A binder for this site has to suit two kinds of chemistry on one mostly helical surface. Acidic side chains cluster in one region and are costly to pull away from water unless they find partners, while nearby alanines, a proline and phenylalanines offer nonpolar surface, interrupted by glutamines. The target is a pectinesterase inhibitor domain-containing protein from Liquidambar formosana. All structures and binding effects described here are computed, not measured.

The target's sequence is: MKSLMSLTTIFLLISQFSVLADDNLIEKTCKQTPFYDLCVATLQNDSRSTSGNVPALGGIMVDAVAVKATELLHHIQELLKGTTDPKVKRSLKECASIYHAVRDADVPQATQAFAFGNYKFAEQAMNDAANEADTCQSKFVRSPLTVSNKNEHDLATVAASIAKFLL

The starting design, an 89-residue minibinder, is: SDKKKAILQLAKNIQYSLIKEYYRNAAASGEDPDDEKLRKKFKKKFKKKLGEKLNELLKELEEKFDDDDLEFFEELKERYVDDDDDDDD

Co-folded model of the target and the binder:
């Protein structure tokens, strides 16, 4: 029961404290966003959230925006295969260009901005990504992307809110 | 250094702005952003506009940065504007 078992017990207690601190930080950060439940669920499902700092949580949210943009681009290509209405086809192609801009410009800008501590530029990029999701949605009378566009908008808005909190 | 990170961020933000403009124009016109002729036209315009905007940024920064920082910016500008850049993905 001497020093070795004491060190193991101390290590286990430190590990439990770190987990509790991470959950508290996630909740405190997500309260600063308009989409609390989405924010918490996204961060809790990412093992990197155990880092325990707010800029890292912002970067994780930006990564979620990037993953969703890639999923949207894939989904748009699948829809294009089955779409014969010329108006819907044109709108889907416009959305593909929109989500290319999110993935190739907005996401890298925000990722770098969070890493460099230039949070104003992260906020700007993620607000633009949220607006791009709304722009894609507006291209349809009856959108086949409504749920996905809203999810991307909300994720980007969370990332922008985290950046704003860091200002 | 923090100054070099700020310079790099500002230069890259200009690049991202030009990339966004390309995709927004393609979206507005219904053009395919993967079309090779459109991408070639963009690459020519991109290098010219990037050079112009980086020169404008340099003028704004001259009073805030010393000679070493400005030298770094000039090296960065040459890398992004010169003909040896196949890294515009």
């Amino acid at each position: 029961m001497k020093s070795l078992m004491s060190l193991t017990t101390i290590f286990l207690l430190i590990s439990q404290f770190s987990v509790l601190a991470d959950d508290n930080l996630i909740e405190k950060t997500c309260k600063q966003t308009p989409f609390y439940d989405l924010c918490v669920a996204t961060l809790q499902n990412d093992s990197r959230s155990t880092s325990g700092n707010v800029p890292a949580l912002g970067g994780i949210m930006v990564d979620a925006v990037a993953v969703k943009a890639t999923e949207l681009l894939h989904h748009i290509q699948e829809l294009l295969k089955g779409t014969t209405d010329p108006k819907v086809k044109r709108s889907l192609k416009e959305c593909a260009s929109i989500y290319h801009a999110v993935r190739d410009a907005d996401v890298p800008q925000a990722t770098q901005a969070f890493a460099f501590g230039n949070y104003k530029f992260a906020e700007q990029a993620m607000n633009d990504a949220a607006n791009e999701a709304d722009t894609c949605q507006s291209k349809f009378v009856r959108s086949p992307l409504t749920v996905s566009n809203k999810n991307e908008h909300d994720l980007a808005t969370v990332a922008a809110s985290i950046a704003k909190f860091l200002l | 250094s923090d100054k070099k990170k700020a310079i790099l961020q500002l230069a890259k933000n200009i690049q991202y702005s030009l990339i966004k403009e390309y995709y927004r124009n393609a979206a507005a016109s219904g053009e395919d952003p993967d079309d090779e002729k459109l991408r070639k036209k963009f690459k020519k315009k991109f290098k010219k506009k990037l050079g112009e905007k980086l020169n404008e940024l340099l003028k704004e920064l001259e009073e805030k940065f010393d000679d070493d920082d400005l030298e770094f910016f000039e090296e960065l500008k040459e890398r992004y504007v010169d003909d040896d850049d196949d890294d515009d993905d």

Every residue mentioned with a number of 90 or above is the target's, and the lower numbers are the binder's. The binder lays its first helix along the site. Near its beginning, Lys5 and Leu8 rest on target Phe116, while Gln9, Lys12 and Asn13 meet the region around Gln109, Gln112 and Phe121. In the middle, Tyr16 and Ile19 cover target Ala105, and Lys20 and Arg24 pair with the acidic cluster. Farther along, Tyr23 hydrogen-bonds to target Asp104 and Ala27 meets Glu94. Each mutant is made from, and compared with, the best design so far, called the incumbent.

The binder is first modified by changing Leu10 to Tyr, and its predicted affinity falls. The leucine, on the first helix, only brushes target Phe121, and the tyrosine finds no lasting contact. An aromatic ring placed near another does not necessarily stack on it, since the backbone has to aim it suitably.

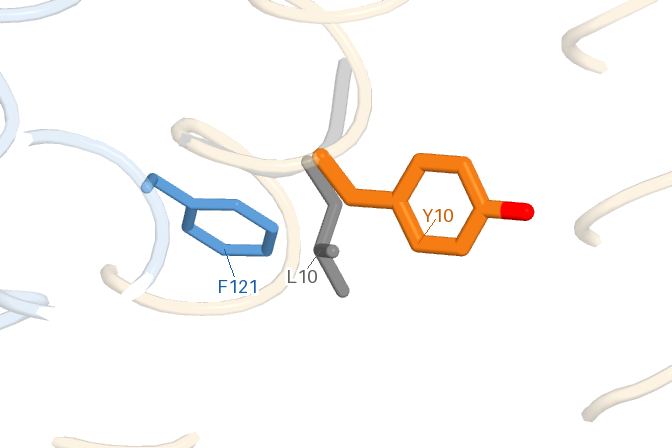
Leu10 to Tyr beside target Phe121, with the old side chain in gray, the new one in orange and the target's residues in blue. In every panel, a dashed line is a polar contact in that particular model; some don't hold up in repeat predictions, and the text doesn't count them.

In our computational screen, Ala27 to Val is predicted to weaken binding. Valine keeps the contact with target Glu94 and adds Ser97, so the contacts do not explain the loss. One possibility is that valine, which branches right beside the backbone, fits this part of the helix poorly.

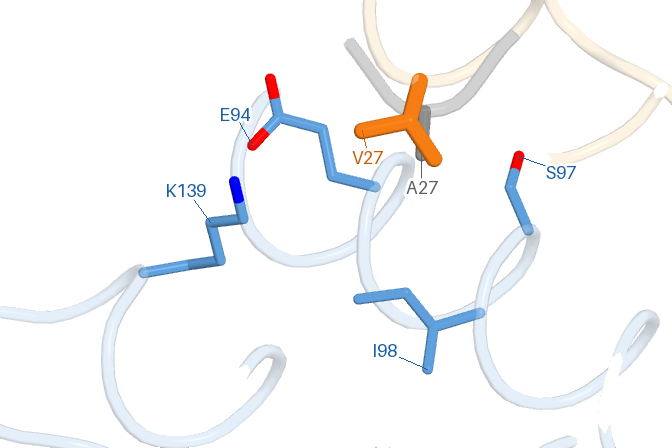
Ala27 to Val, with target Glu94, Ser97, Ile98 and Lys139.

The Asn13 to Glu mutant's modelled grip on the target is looser than before. Glutamate gains a hydrogen bond to target Gln109 but leaves Phe121, and packing slips elsewhere, including that of binder Leu8 on Phe116 and Gln9 on Ala113. The new bond seemingly cannot pay for the disturbed fit.

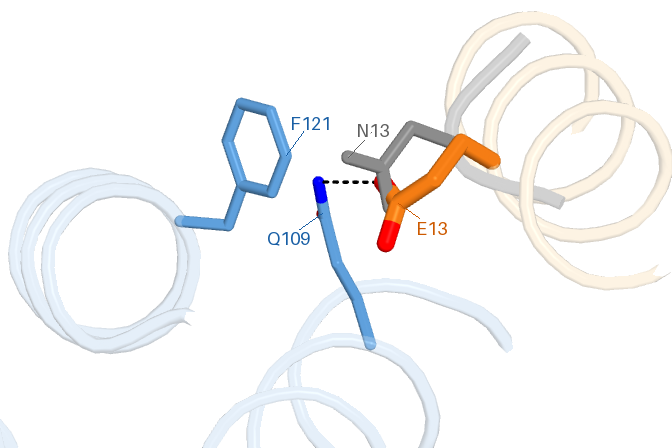
Asn13 to Glu, with target Gln109 and Phe121.

Set against the incumbent, Lys20 to Arg is predicted to outperform it. Arginine keeps lysine's contact with target Ala105 and its salt bridges to Asp106 and Asp128, and adds a hydrogen bond to Gln109. Its broad guanidinium group can serve several partners at once, which plausibly explains the gain. Binder Tyr16 also picks up a hydrogen bond to Gln112, while Ala27 eases off Glu94. This mutant becomes the incumbent.

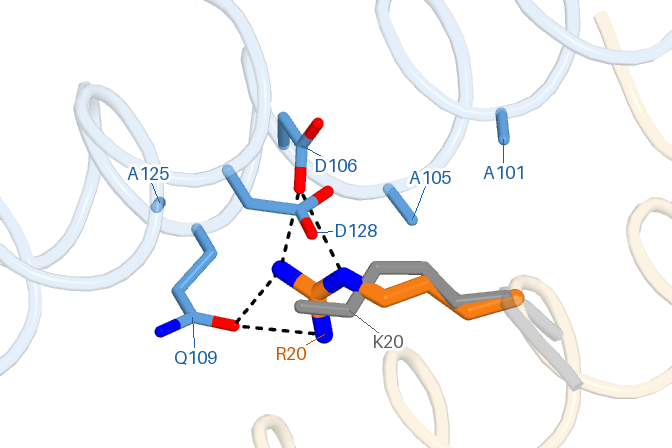
Lys20 to Arg, with target Ala105, Asp106, Gln109 and Asp128.

The mutant pairing Tyr16 to Phe with Ser29 to Pro shows a computed loss in affinity. Phenylalanine still covers target Ala105, Pro108 and Gln109, but has no hydroxyl to bond with Gln112, and binder Gln9 loses its hydrogen bond to the Ala113 backbone. Position 29 only grazes Arg90 either way, though proline could distort the helix. Either edit may be responsible.

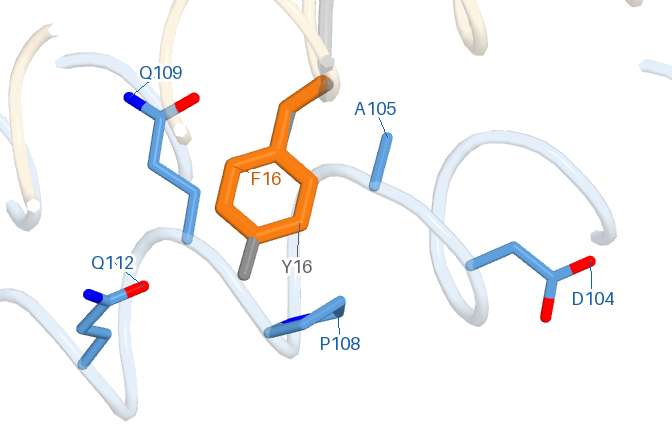
Tyr16 to Phe, with target Ala105, Pro108, Gln109 and Gln112.

The Asn13 to Asp mutant is expected to bind less strongly. The side chain moves from target Gln109 to Phe121, binder Leu8 leaves Phe116, and Gln9 loses both its packing and its backbone hydrogen bond at Ala113. Aspartate is nearly asparagine's shape, which suggests that the neutral amide matters here.

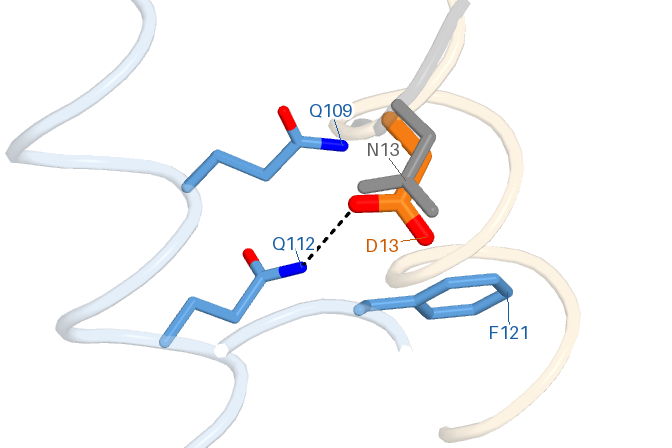
Asn13 to Asp, with target Gln109, Gln112 and Phe121.

The next edit is Ala27 to Gly, and predicted affinity holds steady. In the incumbent, alanine only skims target Glu94 and Ser97, and glycine does likewise, with a faint approach to Arg90. The methyl group appears to contribute little, but with nothing gained, Ala27 stays.

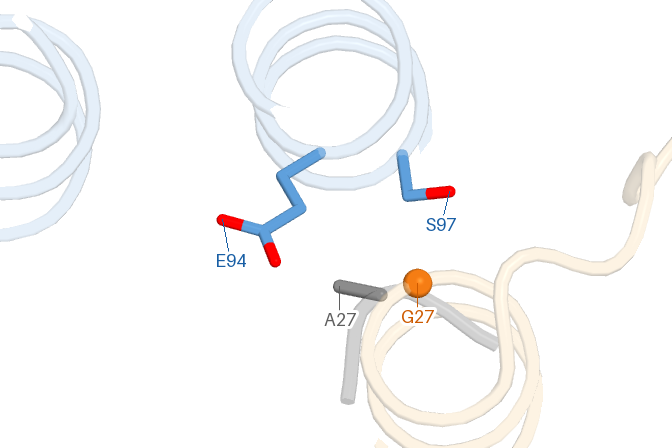
Ala27 to Gly, with target Glu94 and Ser97.

Changing Tyr16 to Leu is predicted to weaken binding. Leucine reaches target Pro108 and Gln109 but gives up Ala105 and the hydrogen bond to Gln112. Binder Leu8 and Gln9 also lose their holds on Phe116 and Ala113, respectively. A shorter aliphatic group probably cannot span this patch as a flat ring does.

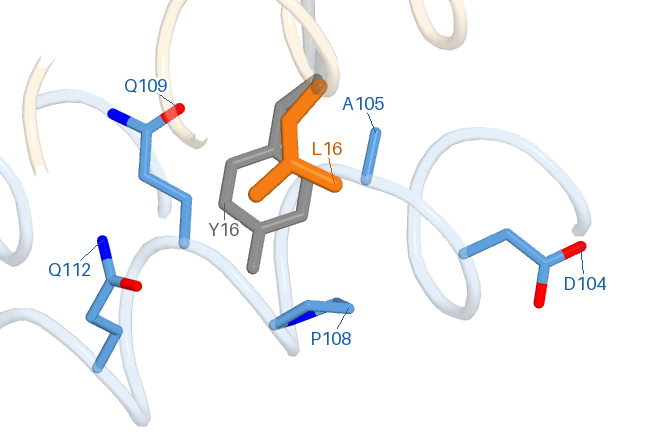
Tyr16 to Leu, with target Ala105, Pro108, Gln109 and Gln112.

The Tyr16 to Ile mutant's computed grip is far looser than the incumbent's. Isoleucine touches target Ala105, Pro108 and Gln109, as tyrosine does, but cannot bond to Gln112. Binder Lys5 and Leu8 both come off Phe116, and Gln9 trades its bond to the Ala113 backbone for one to Gln112. The branched side chain may seat the helix differently, with consequences several turns away.

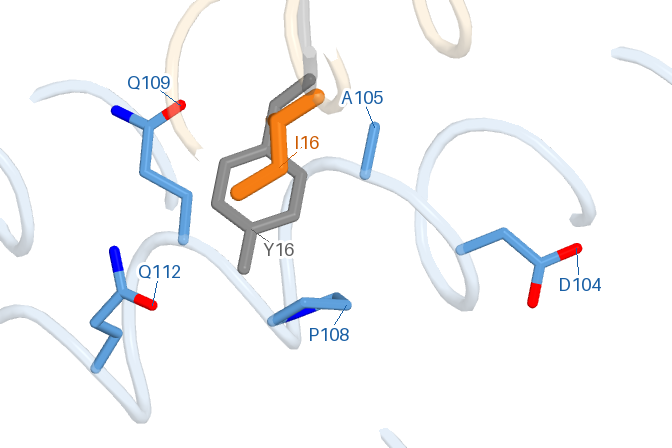
Tyr16 to Ile, with target Ala105, Pro108, Gln109 and Gln112.

Taken together, Tyr16 to Asn and Arg20 to Lys underperform the incumbent in the prediction. Asparagine hydrogen-bonds to target Gln109 and the Ala105 backbone but leaves Pro108 and Gln112. Lysine adds a salt bridge to Glu132 and drops arginine's bond to Gln109. Since lysine has already fared worse than arginine here, the asparagine's own effect is uncertain.

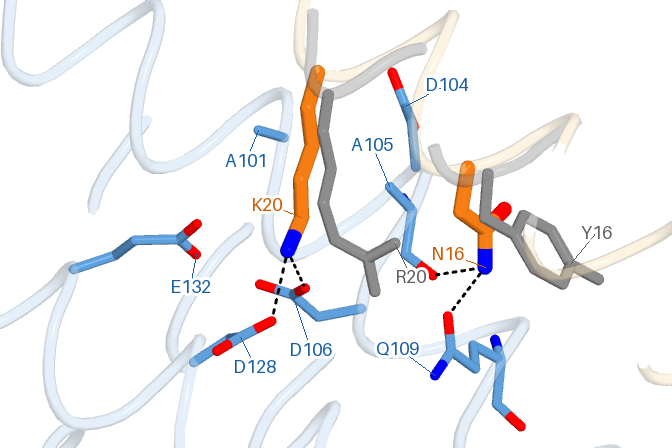
Tyr16 to Asn and Arg20 to Lys, with target Ala105, Asp106, Gln109, Asp128 and Glu132.

Assessed against the target, Asn13 to Gly gives a predicted loss in affinity. Without a side chain, the contact with target Gln109 disappears, as do the contacts of binder Lys5 and Leu8 with Phe116 and the bond from Gln9 to Ala113. Glycine adds no charge, so the simplest reading of the three replacements is that asparagine's own fit helps position the helix.

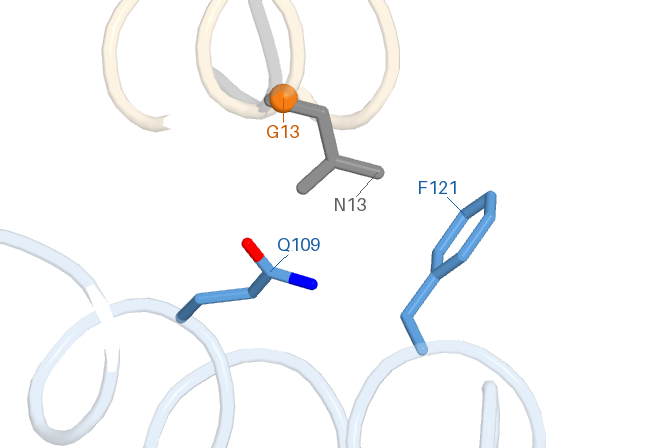
Asn13 to Gly, with target Gln109 and Phe121.

The mutant carrying Leu10 to Lys and Ala26 to Pro is expected to bind far less strongly. Lysine loses leucine's light touch on target Phe121, and position 26 remains at the fringe of Ser97. Such small contact changes hardly explain so large a drop. Proline lacks the backbone hydrogen that a helix uses for bonding and is a reasonable suspect, but its effect is not isolated.

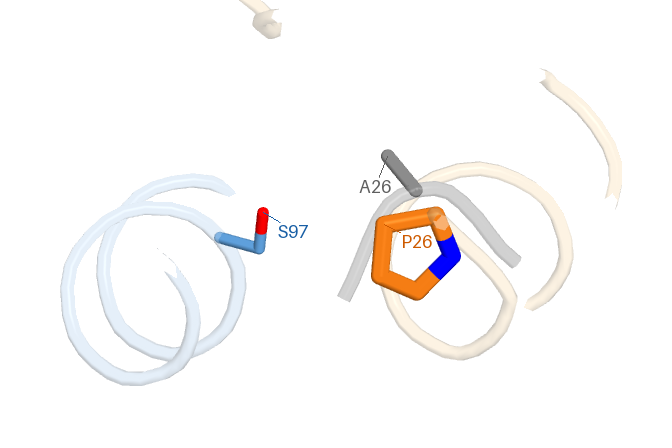
Ala26 to Pro, with target Ser97.

When the edit is Leu8 to Ala, modelled affinity stays about level. Alanine no longer reaches target Phe116 and only grazes Gln112, while binder Gln9 leaves Asn118 and Ala27 regains Glu94. Leu8 is retained, but its contact looks dispensable, so losing it is unlikely to be the whole explanation for the earlier setbacks.

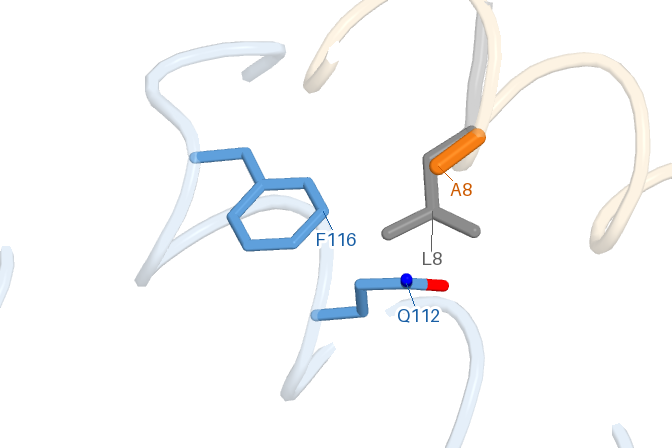
Leu8 to Ala, with target Gln112 and Phe116.

In the calculations, Asp34 to Gln is predicted to leave binding essentially unchanged. This residue sits in a binder loop, and either side chain makes only glancing contact with target His100. Removing a negative charge so peripheral apparently matters little, and the incumbent stands.

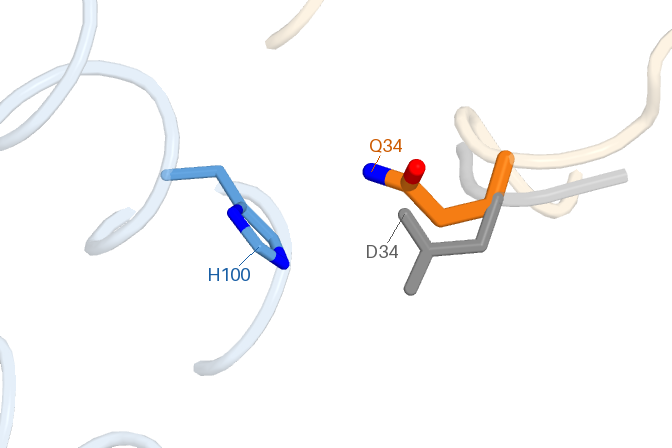
Asp34 to Gln, with target His100.

The Ala6 to Leu mutant's predicted grip is tighter than before. Early in the first helix, alanine just brushes target Asn118, and leucine extends that light contact to Phe121. Binder Ala27 settles back on Glu94, while Tyr16 loses its hydrogen bond to Gln112, which therefore seems inessential. Extra nonpolar cover near Phe121 may help, although the contacts explain the gain only weakly. Leu6 joins Arg20 in the incumbent.

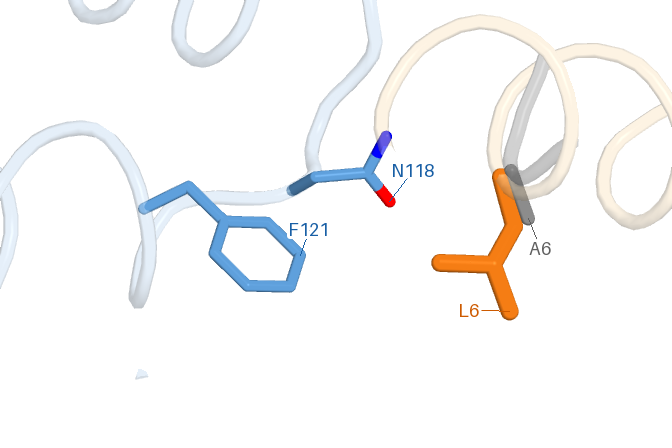
Ala6 to Leu, with target Asn118 and Phe121.

Compared with this incumbent, Lys5 to Gln is predicted to fall short. Both side chains lie against target Phe116, but in the mutant, binder Gln9 loses its packing and hydrogen bond at Ala113. Lysine's long hydrocarbon stem or its charge may help hold this end of the helix in place.

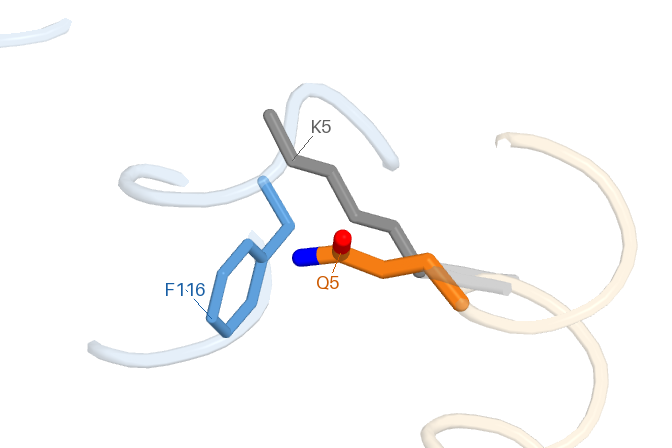
Lys5 to Gln, with target Phe116.

The mutant combining Leu8 to Glu with Tyr16 to Trp shows a computed gain in affinity. Glutamate rests on target Phe116 as leucine does, presumably through its methylene groups. Tryptophan keeps Ala105, Pro108 and Gln109 and spreads onto Gln112. The larger ring is an attractive explanation, given how sensitive position 16 is, but neither edit is tested alone. Both are carried forward.

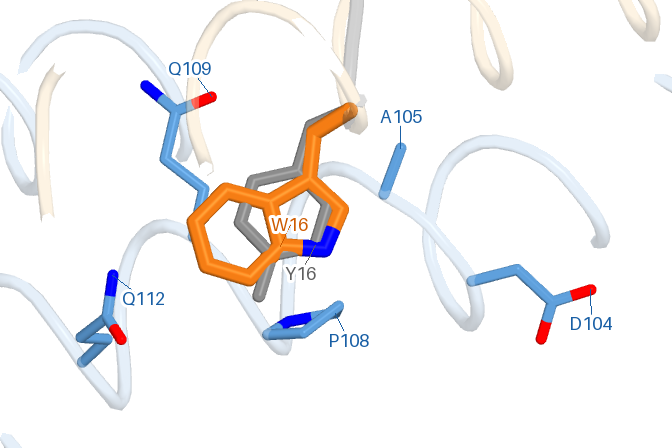
Tyr16 to Trp, with target Ala105, Pro108, Gln109 and Gln112.

That mutant is the best design overall and is predicted to bind far better than the start. It carries Ala6 to Leu, Leu8 to Glu, Tyr16 to Trp and Lys20 to Arg, and its interface is modelled with confidence.

Its sequence is: SDKKKLIEQLAKNIQWSLIREYYRNAAASGEDPDDEKLRKKFKKKFKKKLGEKLNELLKELEEKFDDDDLEFFEELKERYVDDDDDDDD

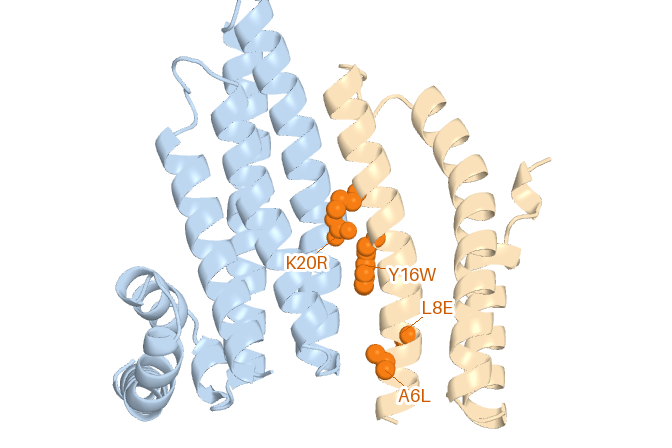
The final complex, with the target in pale blue, the binder in pale orange and the side chains that differ from the start as orange spheres.

For this target, the predictions favor one continuous helix whose chemistry changes along its length. At its center they favor a large aromatic at binder position 16, spread over target Ala105, Pro108, Gln109 and Gln112, and an arginine at 20 that links Asp106, Asp128 and Gln109. Toward its beginning they favor lysine at 5 against Phe116, leucines at 6 and 10 near Phe121, and asparagine's neutral amide at 13. Binder Gln9, Lys12, Ile19, Tyr23 and Arg24 also carry the modelled interface, though no edit tests them. Of these, Gln9 deserves watching, since its hold on target Ala113 slips in many of the mutants predicted to be weaker.

Binder positions 8 and 34 look more tolerant, and 27 accepts alanine or glycine better than valine. The predictions argue against aliphatic replacements at 16, acids or glycine at 13 and, less certainly, proline within the helix. They favor new contacts that leave the rest of the helix well seated on the target.